# Editing a minibinder against a bacterial HD domain-containing protein

Target sequence: MITKKLIQAIKEQYALNWYGIHGIRHWGRVYANGLRLAEGTGAKVSVVKMFSIFHDSRRLNDGSDEAHGPRGAKLAEEFRGKYFELPDDEFELLIIACNQHTVLQIHTDITIQTCFDADRLDLARVGTMPDPRYLCTDLAKNSDIIAWANERSLSDYSPAIVTLWNQ

Starting binder sequence: VNPIEILWSDDVDDDDPVFNFMEFILVYVDEIKRGGVEEDDLEEYVEEFLEKNGDEHIARSLYESLSDDEKEFAIEVLKYFVYN

Predicted structure:
């Protein structure tokens, strides 16, 4: 579960603007995209949720920042057992998803695929429209899903869950 | 007491059924707002919204697992997001 204590701990070490292009509103949209996708893909919801708040949590800049995936995974390793719990199999999926979300285009695991797609559906915020050829799941390739995600990404929409996280 | 402060307190159990439902239904707050329903009709509208999305919808399954009191509290929290 994503608790107030967990969000506060991530915020205290987050290096960039909390409300910047890679910050809490982006994480909220990745969370919302991921939950919507998981309903159809059967992805492990707990992994999708944790991916949303860790995947960019160790960014040092808004550019390429080639190693931010591994740094985000390392933060999840450091926080596990203190701020959240996951079974070992789910934790392994989380670490793979965080480590690989910037370098792997394709993965065979449906939970990791769902994580990648949740993030890639928010690309419009940086001026890049999601391309179905680079999405993993059939559900994410659906034009209605892409349009729904693009509307939110382009307007910098703050999902309702972010209000809870910022309590 | 603000329903959000109750729901999002550090004392909430990891498996709180209302919180689990809220995590999913809040994905659709904008769609619910677009329904234009009056506050007194929100619970009925939410039940219809969940029915239209089919049995495979995680939010519907979670809602159906809630007790009557839990449903009542969940709707009070949702009113906060929809009408504010």
């Amino acid at each position: 579960m994503i608790t107030k204590k967990l969000i506060q701990a991530i915020k205290e070490q987050y290096a960039l603007n909390w409300y910047g292009i890679h910050g809490i509103r982006h994480w909220g949209r990745v969370y919302a995209n991921g939950l919507r996708l998981a309903e159809g893909t059967g992805a492990k919801v707990s992994v999708v949720k944790m991916f949303s708040i860790f995947h960019d949590s160790r960014r040092l800049n808004d550019g390429s920042d080639e190693a931010h995936g591994p740094r985000g995974a390392k933060l999840a390793e450091e926080f596990r057992g203190k701020y959240f719990e996951l079974p070992d199999d789910e934790f392994e999926l989380l670490i793979i998803a965080c480590n690989q979300h910037t370098v792997l285009q394709i993965h065979t695991d449906i939970t990791i695929q769902t994580c990648f797609d949740a993030d890639r559906l928010d690309l419009a915020r940086v001026g890049t429209m999601p391309d179905p050829r680079y999405l993993c799941t059939d559900l994410a390739k659906n034009s209605d899903i892409i349009a729904w995600a693009n509307e939110r990404s382009l307007s910098d929409y703050s999902p309702a869950i972010v209000t809870l996280w910022n309590q | 007491v603000n329903p959000i402060e109750i729901l999002w307190s550090d004392d909430v159990d990891d498996d709180d059924p209302v919180f689990n439902f809220m995590e999913f239904i809040l994905v659709y707050v904008d769609e619910i707002k677009r329904g234009g329903v009056e506050e007194d009709d929100l619970e009925e509208y939410v039940e219809e919204f969940l029915e239209k999305n089919g049995d495979e919808h995680i939010a519907r399954s979670l809602y159906e697992s809630l007790s009557d009191d839990e449903k009542e509290f969940a709707i009070e929290v949702l009113k906060y997001f929809v009408y504010n």

All structures and binding outcomes here are computed predictions, not laboratory measurements.

## Design 1

What does E23K do to the starting binder?

Result: Predicted affinity falls sharply, and no reliable bound structure emerges. The binder's Glu23 forms a salt bridge with target Lys49 and a hydrogen bond with target Tyr31. Reversing its charge probably turns attraction to Lys49 into repulsion. The start remains the parent sequence.

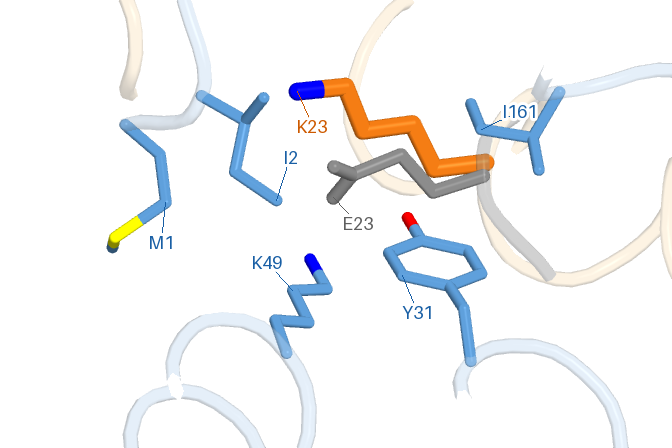
E23K near target Tyr31 and Lys49, with the old side chain gray, the new one orange and target residues blue. Here and below, any dashes link polar atoms that lie close in one sampled model; the text goes by what most predictions agree on, which may be fewer bonds.

## Design 2

How does H57G/E64K compare with the parent sequence?

Result: Predicted affinity is essentially unchanged. The binder's His57 hydrogen-bonds to target Glu39, which Gly57 only grazes, so that bond appears dispensable. Binder position 64 has no lasting target contact either way. Neither edit is kept.

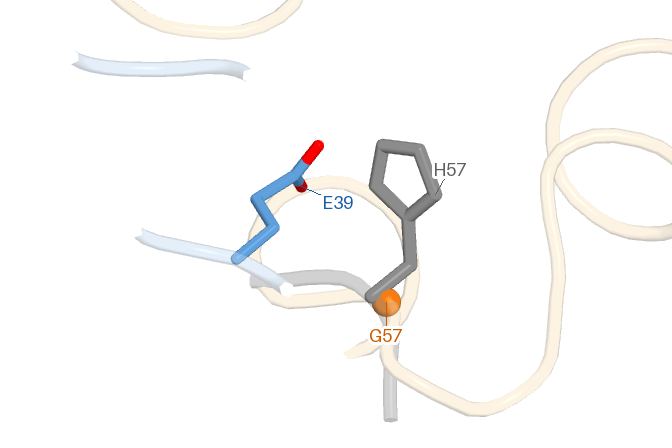
H57G beside target Glu39.

## Design 3

What follows from W8Y/D13E, in a binder loop?

Result: Predicted affinity rises. Like Trp8, the binder's Tyr8 lies against target Thr3, Lys4, Leu164 and Trp165. However, it trades a hydrogen bond to the Leu164 backbone for bonds to the backbone of target Ile2 and Lys4. Binder position 13 still only brushes target Met1. Tyrosine's ring and hydroxyl plausibly explain the gain, though neither edit is tested alone. Both enter the parent sequence.

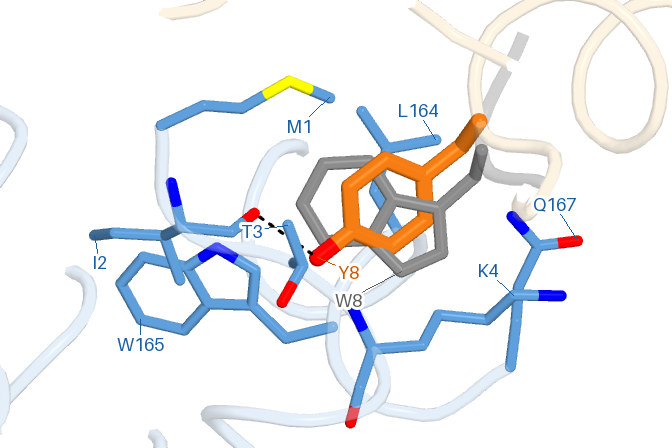
W8Y among target residues 1–4, Leu164, Trp165 and Gln167.

## Design 4

How does S9N/V12T/H57V fare?

Result: It is predicted to bind better. The binder's Val57 hydrogen-bonds through its backbone to target Glu39, where His57 in the parent sequence merely rests against it. Binder Asn9 skims target Lys4, and Thr12 keeps valine's contact with target Met1. Binder Tyr28 loses its hydrogen bond to Glu39. The new backbone bond may contribute, but credit cannot be divided. All three edits carry forward.

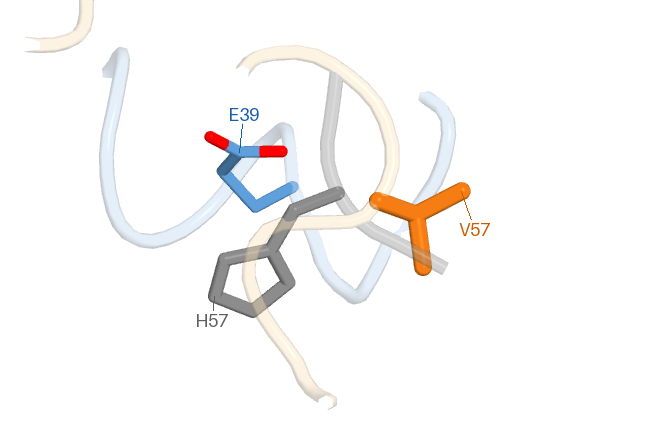
H57V beside target Glu39.

## Design 5

What is the effect of I58V/F81L?

Result: The pair is expected to hurt. Binder position 58 loses its backbone hydrogen bond to target Glu39. The binder's Phe81 covers target Ala160, Thr163 and Leu164, whereas Leu81 scarcely reaches Thr163. The smaller side chains probably fit less snugly, and the parent sequence stands.

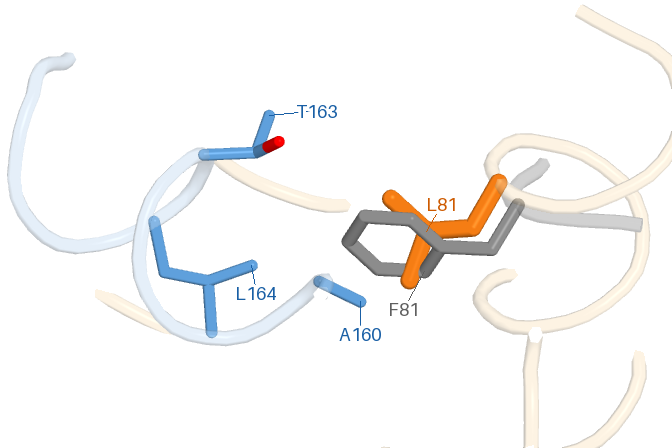
F81L opposite target Ala160, Thr163 and Leu164.

## Design 6

What happens with E56L?

Result: The edit brings a predicted gain. The binder's Glu56 sits against target Glu39, putting like charges together. Leucine keeps the contact and probably relieves the repulsion. Binder Tyr8 also picks up a hydrogen bond to the backbone of target Thr3. E56L joins the parent sequence.

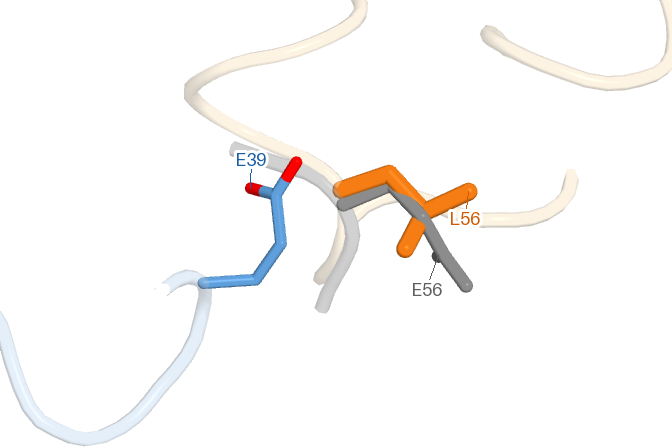
E56L beside target Glu39.

## Design 7

How does D14N/F24M change predicted binding?

Result: Predicted affinity is lower. The binder's Phe24 spans target Leu35, Glu39 and Val45, while Met24 misses Val45. Binder Asn14 adds a hydrogen bond to the backbone of target Met1. Poorer nonpolar packing may outweigh that addition, and both edits are dropped.

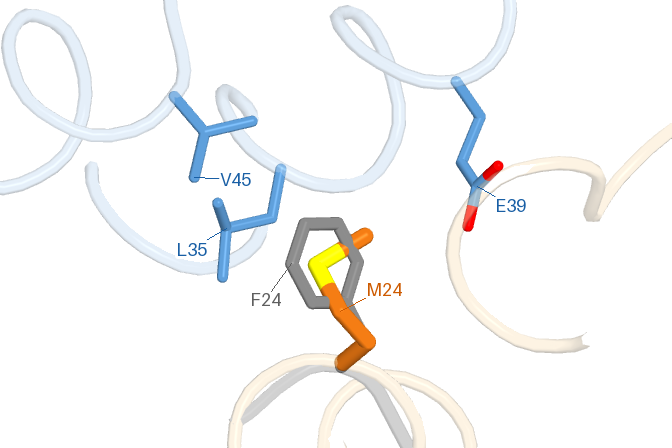
F24M facing target Leu35, Glu39 and Val45.

## Design 8

What comes of E13Y/L26K/E31A?

Result: The predicted loss is large, with no dependable binding arrangement. Lysine puts a charge where the binder's Leu26 meets nonpolar target Ala160. Alanine cannot make binder Glu31's salt bridge to target Arg152 or its hydrogen bond to target Trp148. Either could be responsible, while binder position 13 has little contact to lose. The parent sequence stays.

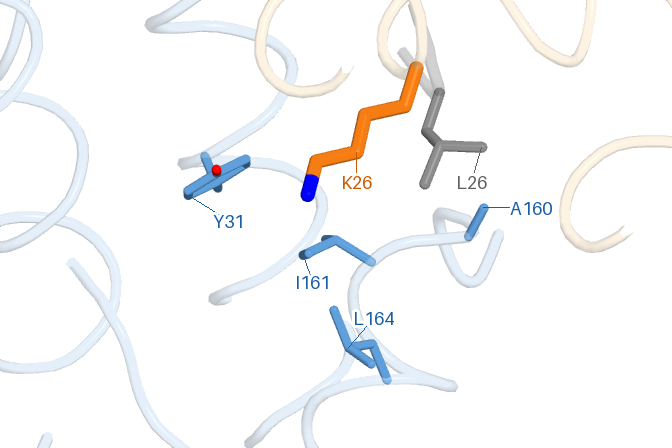
L26K near target Tyr31, Ala160, Ile161 and Leu164.

## Design 9

What does D30S do?

Result: Predicted affinity holds about level. The binder's Ser30 keeps aspartate's contact with target Tyr157 and adds a hydrogen bond to target Arg152. That bond may simply replace one to water. The edit is not adopted.

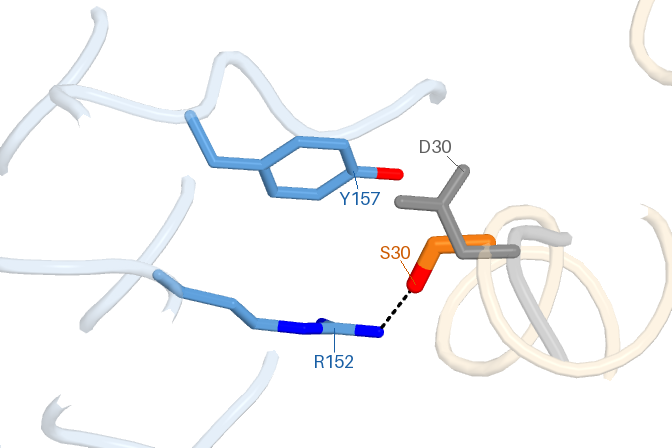
D30S beside target Arg152 and Tyr157.

## Design 10

How does L26Y compare?

Result: It is predicted to bind far worse. The binder's Tyr26 reaches beyond Leu26's partner, target Ala160, to target Ile161 and Leu164. Yet binder Tyr8 loses its bond to target Thr3, and binder Glu23 no longer rests against target Tyr31. The bulky, polar-tipped ring may fit this nonpolar patch poorly, though the contacts do not explain the size of the loss. Leucine stays.

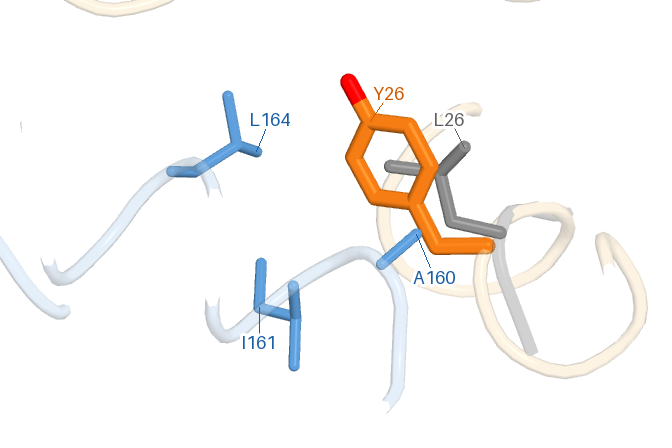
L26Y against target Ala160, Ile161 and Leu164.

## Design 11

What is the outcome of D30N?

Result: Predicted affinity hardly moves. The binder's Asn30 meets target Tyr157 as Asp30 does, suggesting that charge is unnecessary here. The Thr3 bond and Tyr31 packing lost in Design 10 disappear here too, so they are unlikely to explain that result. The parent sequence is retained.

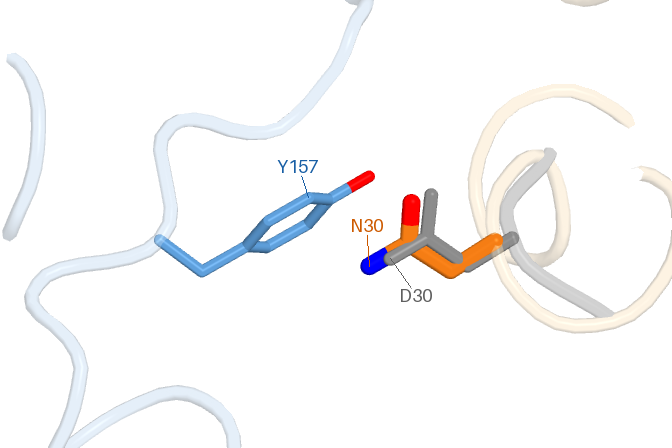
D30N beside target Tyr157.

## Design 12

What follows from F24Y/L56A/A59G?

Result: Predicted affinity falls. Unlike Phe24, the binder's Tyr24 misses target Leu35 and Val45. Binder Ala56 and Gly59 make only glancing contact with target Glu39, and the backbone hydrogen bonds from binder positions 57–59 to it vanish. Flexible glycine may loosen this stretch of helix, but no edit is isolated. None is kept.

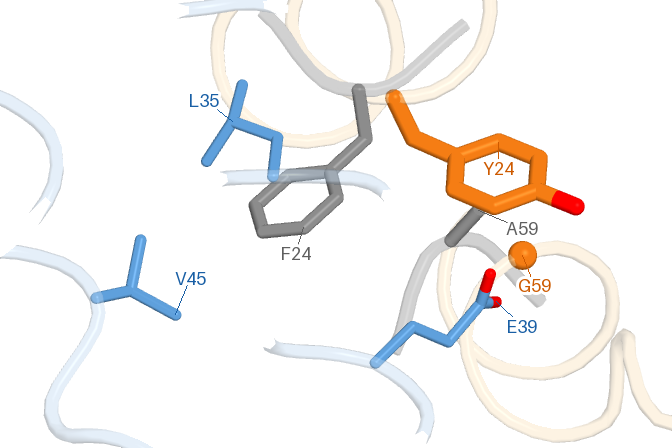
F24Y and A59G near target Leu35, Glu39 and Val45.

## Design 13

How does Y8R/V27N/L56N fare?

Result: Predicted affinity is much lower. Of Tyr8's partners, the binder's Arg8 retains only target Leu164. Binder Val27 nestles against target Ala32, Leu35 and Trp148, whereas Asn27 gains hydrogen bonds but leaves Leu35. Binder Asn56 hardly meets target Glu39. The new polar bonds apparently cannot offset the combined losses, and the parent sequence stands.

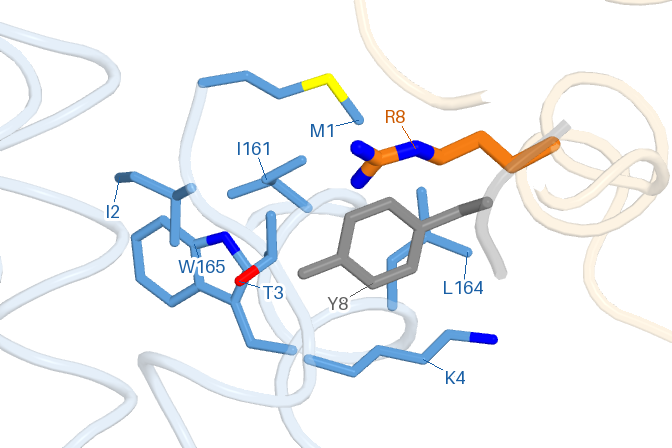
Y8R near target residues 1–4, Ile161, Leu164 and Trp165.

## Design 14

What is the effect of L26R/D30S?

Result: The pair is expected to hurt badly, and no trustworthy complex is modelled. Since D30S alone has little effect, the binder's Arg26 is the likely cause. Its long, charged side chain seems ill suited to the nonpolar surface around target Ala160. Both edits are discarded.

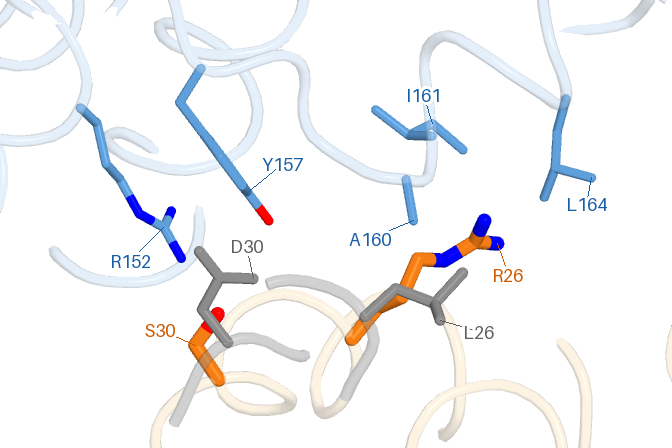
L26R and D30S near target Arg152, Tyr157, Ala160, Ile161 and Leu164.

## Design 15

What happens with I4F/E13L/L26A?

Result: It is predicted to bind worse. The binder's Phe4 keeps isoleucine's contact with target Leu164 but loses target Gln167. Binder Leu13 makes no lasting contact, and Ala26 only just reaches target Ala160. Alanine may be too short, though the other edits could share the blame. The parent sequence is unchanged.

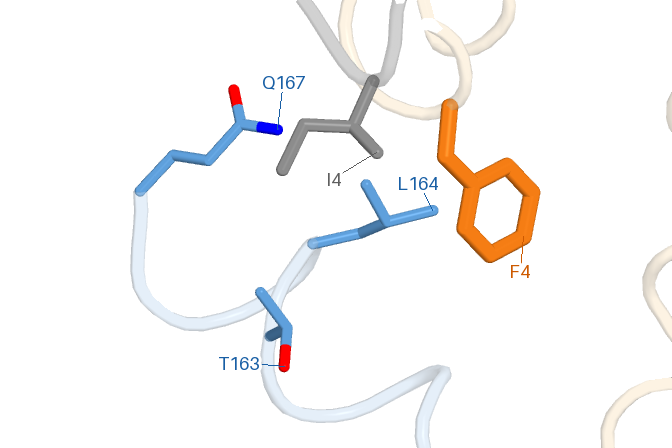
I4F beside target Thr163, Leu164 and Gln167.

## Design 16

How does E5R/Y8M/F19T compare?

Result: There is a large predicted loss. The binder's Met8 touches target Leu164 and Gln167 but lacks Tyr8's hydrogen bonds and packing along the target's N-terminus. Binder Arg5 gives up a faint contact with Gln167, while Thr19, like Phe19, touches target Met1. Losing tyrosine is the likeliest cause, although it is not isolated. These edits are left out.

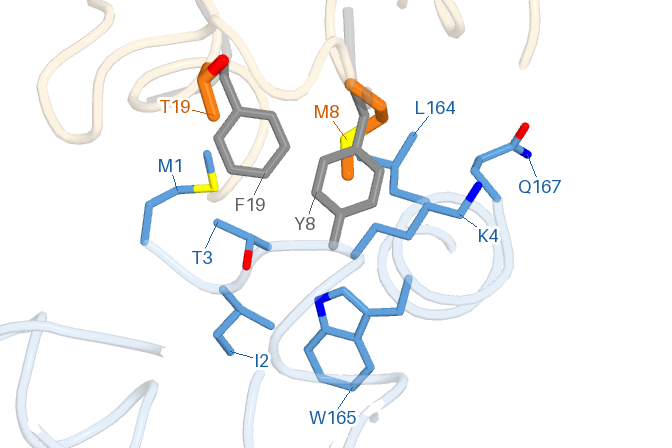
Y8M and F19T near target residues 1–4, Leu164, Trp165 and Gln167.

## What the predictions favor

The best is Design 6, carrying W8Y/S9N/V12T/D13E/E56L/H57V. Its modelled interface is confident, and its predicted affinity is far higher than the start's.

Final binder sequence: VNPIEILYNDDTEDDDPVFNFMEFILVYVDEIKRGGVEEDDLEEYVEEFLEKNGDLVIARSLYESLSDDEKEFAIEVLKYFVYN

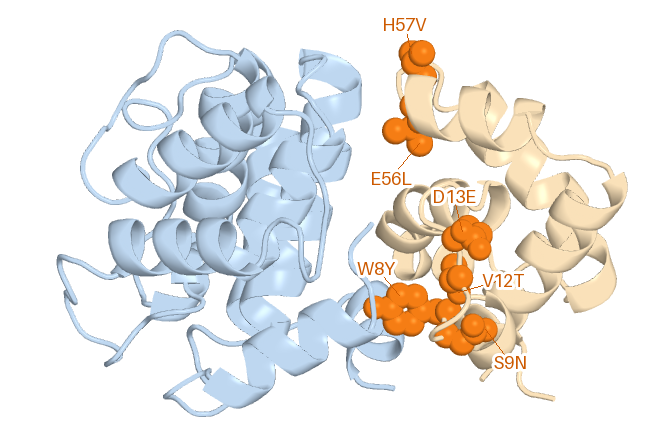
The final complex, with the target pale blue, the binder pale orange and side chains that differ from the start as orange spheres.

At binder position 8, the predictions favor tyrosine, which links the target's N-terminal backbone to its Leu164 and Trp165. Nonpolar packing appears to suit binder Phe24 against target Leu35 and Val45, Val27 against Ala32, Leu35 and Trp148, and Phe81 against Ala160 and Leu164. Binder position 26 favors a medium-sized nonpolar side chain, as every design replacing its leucine is predicted to bind worse.

Charge should complement the target, with binder Glu23 opposite target Lys49 and, on weaker evidence, binder Glu31 opposite target Arg152. Around target Glu39, the predictions favor leucine at binder position 56 and backbone hydrogen bonds from positions 57–59. Binder position 30 accepts aspartate, serine or asparagine.

The predictions argue against pairing like charges, putting charge or bulk at binder position 26, and giving up the tyrosine at position 8. Extra contacts alone do not ensure a predicted gain.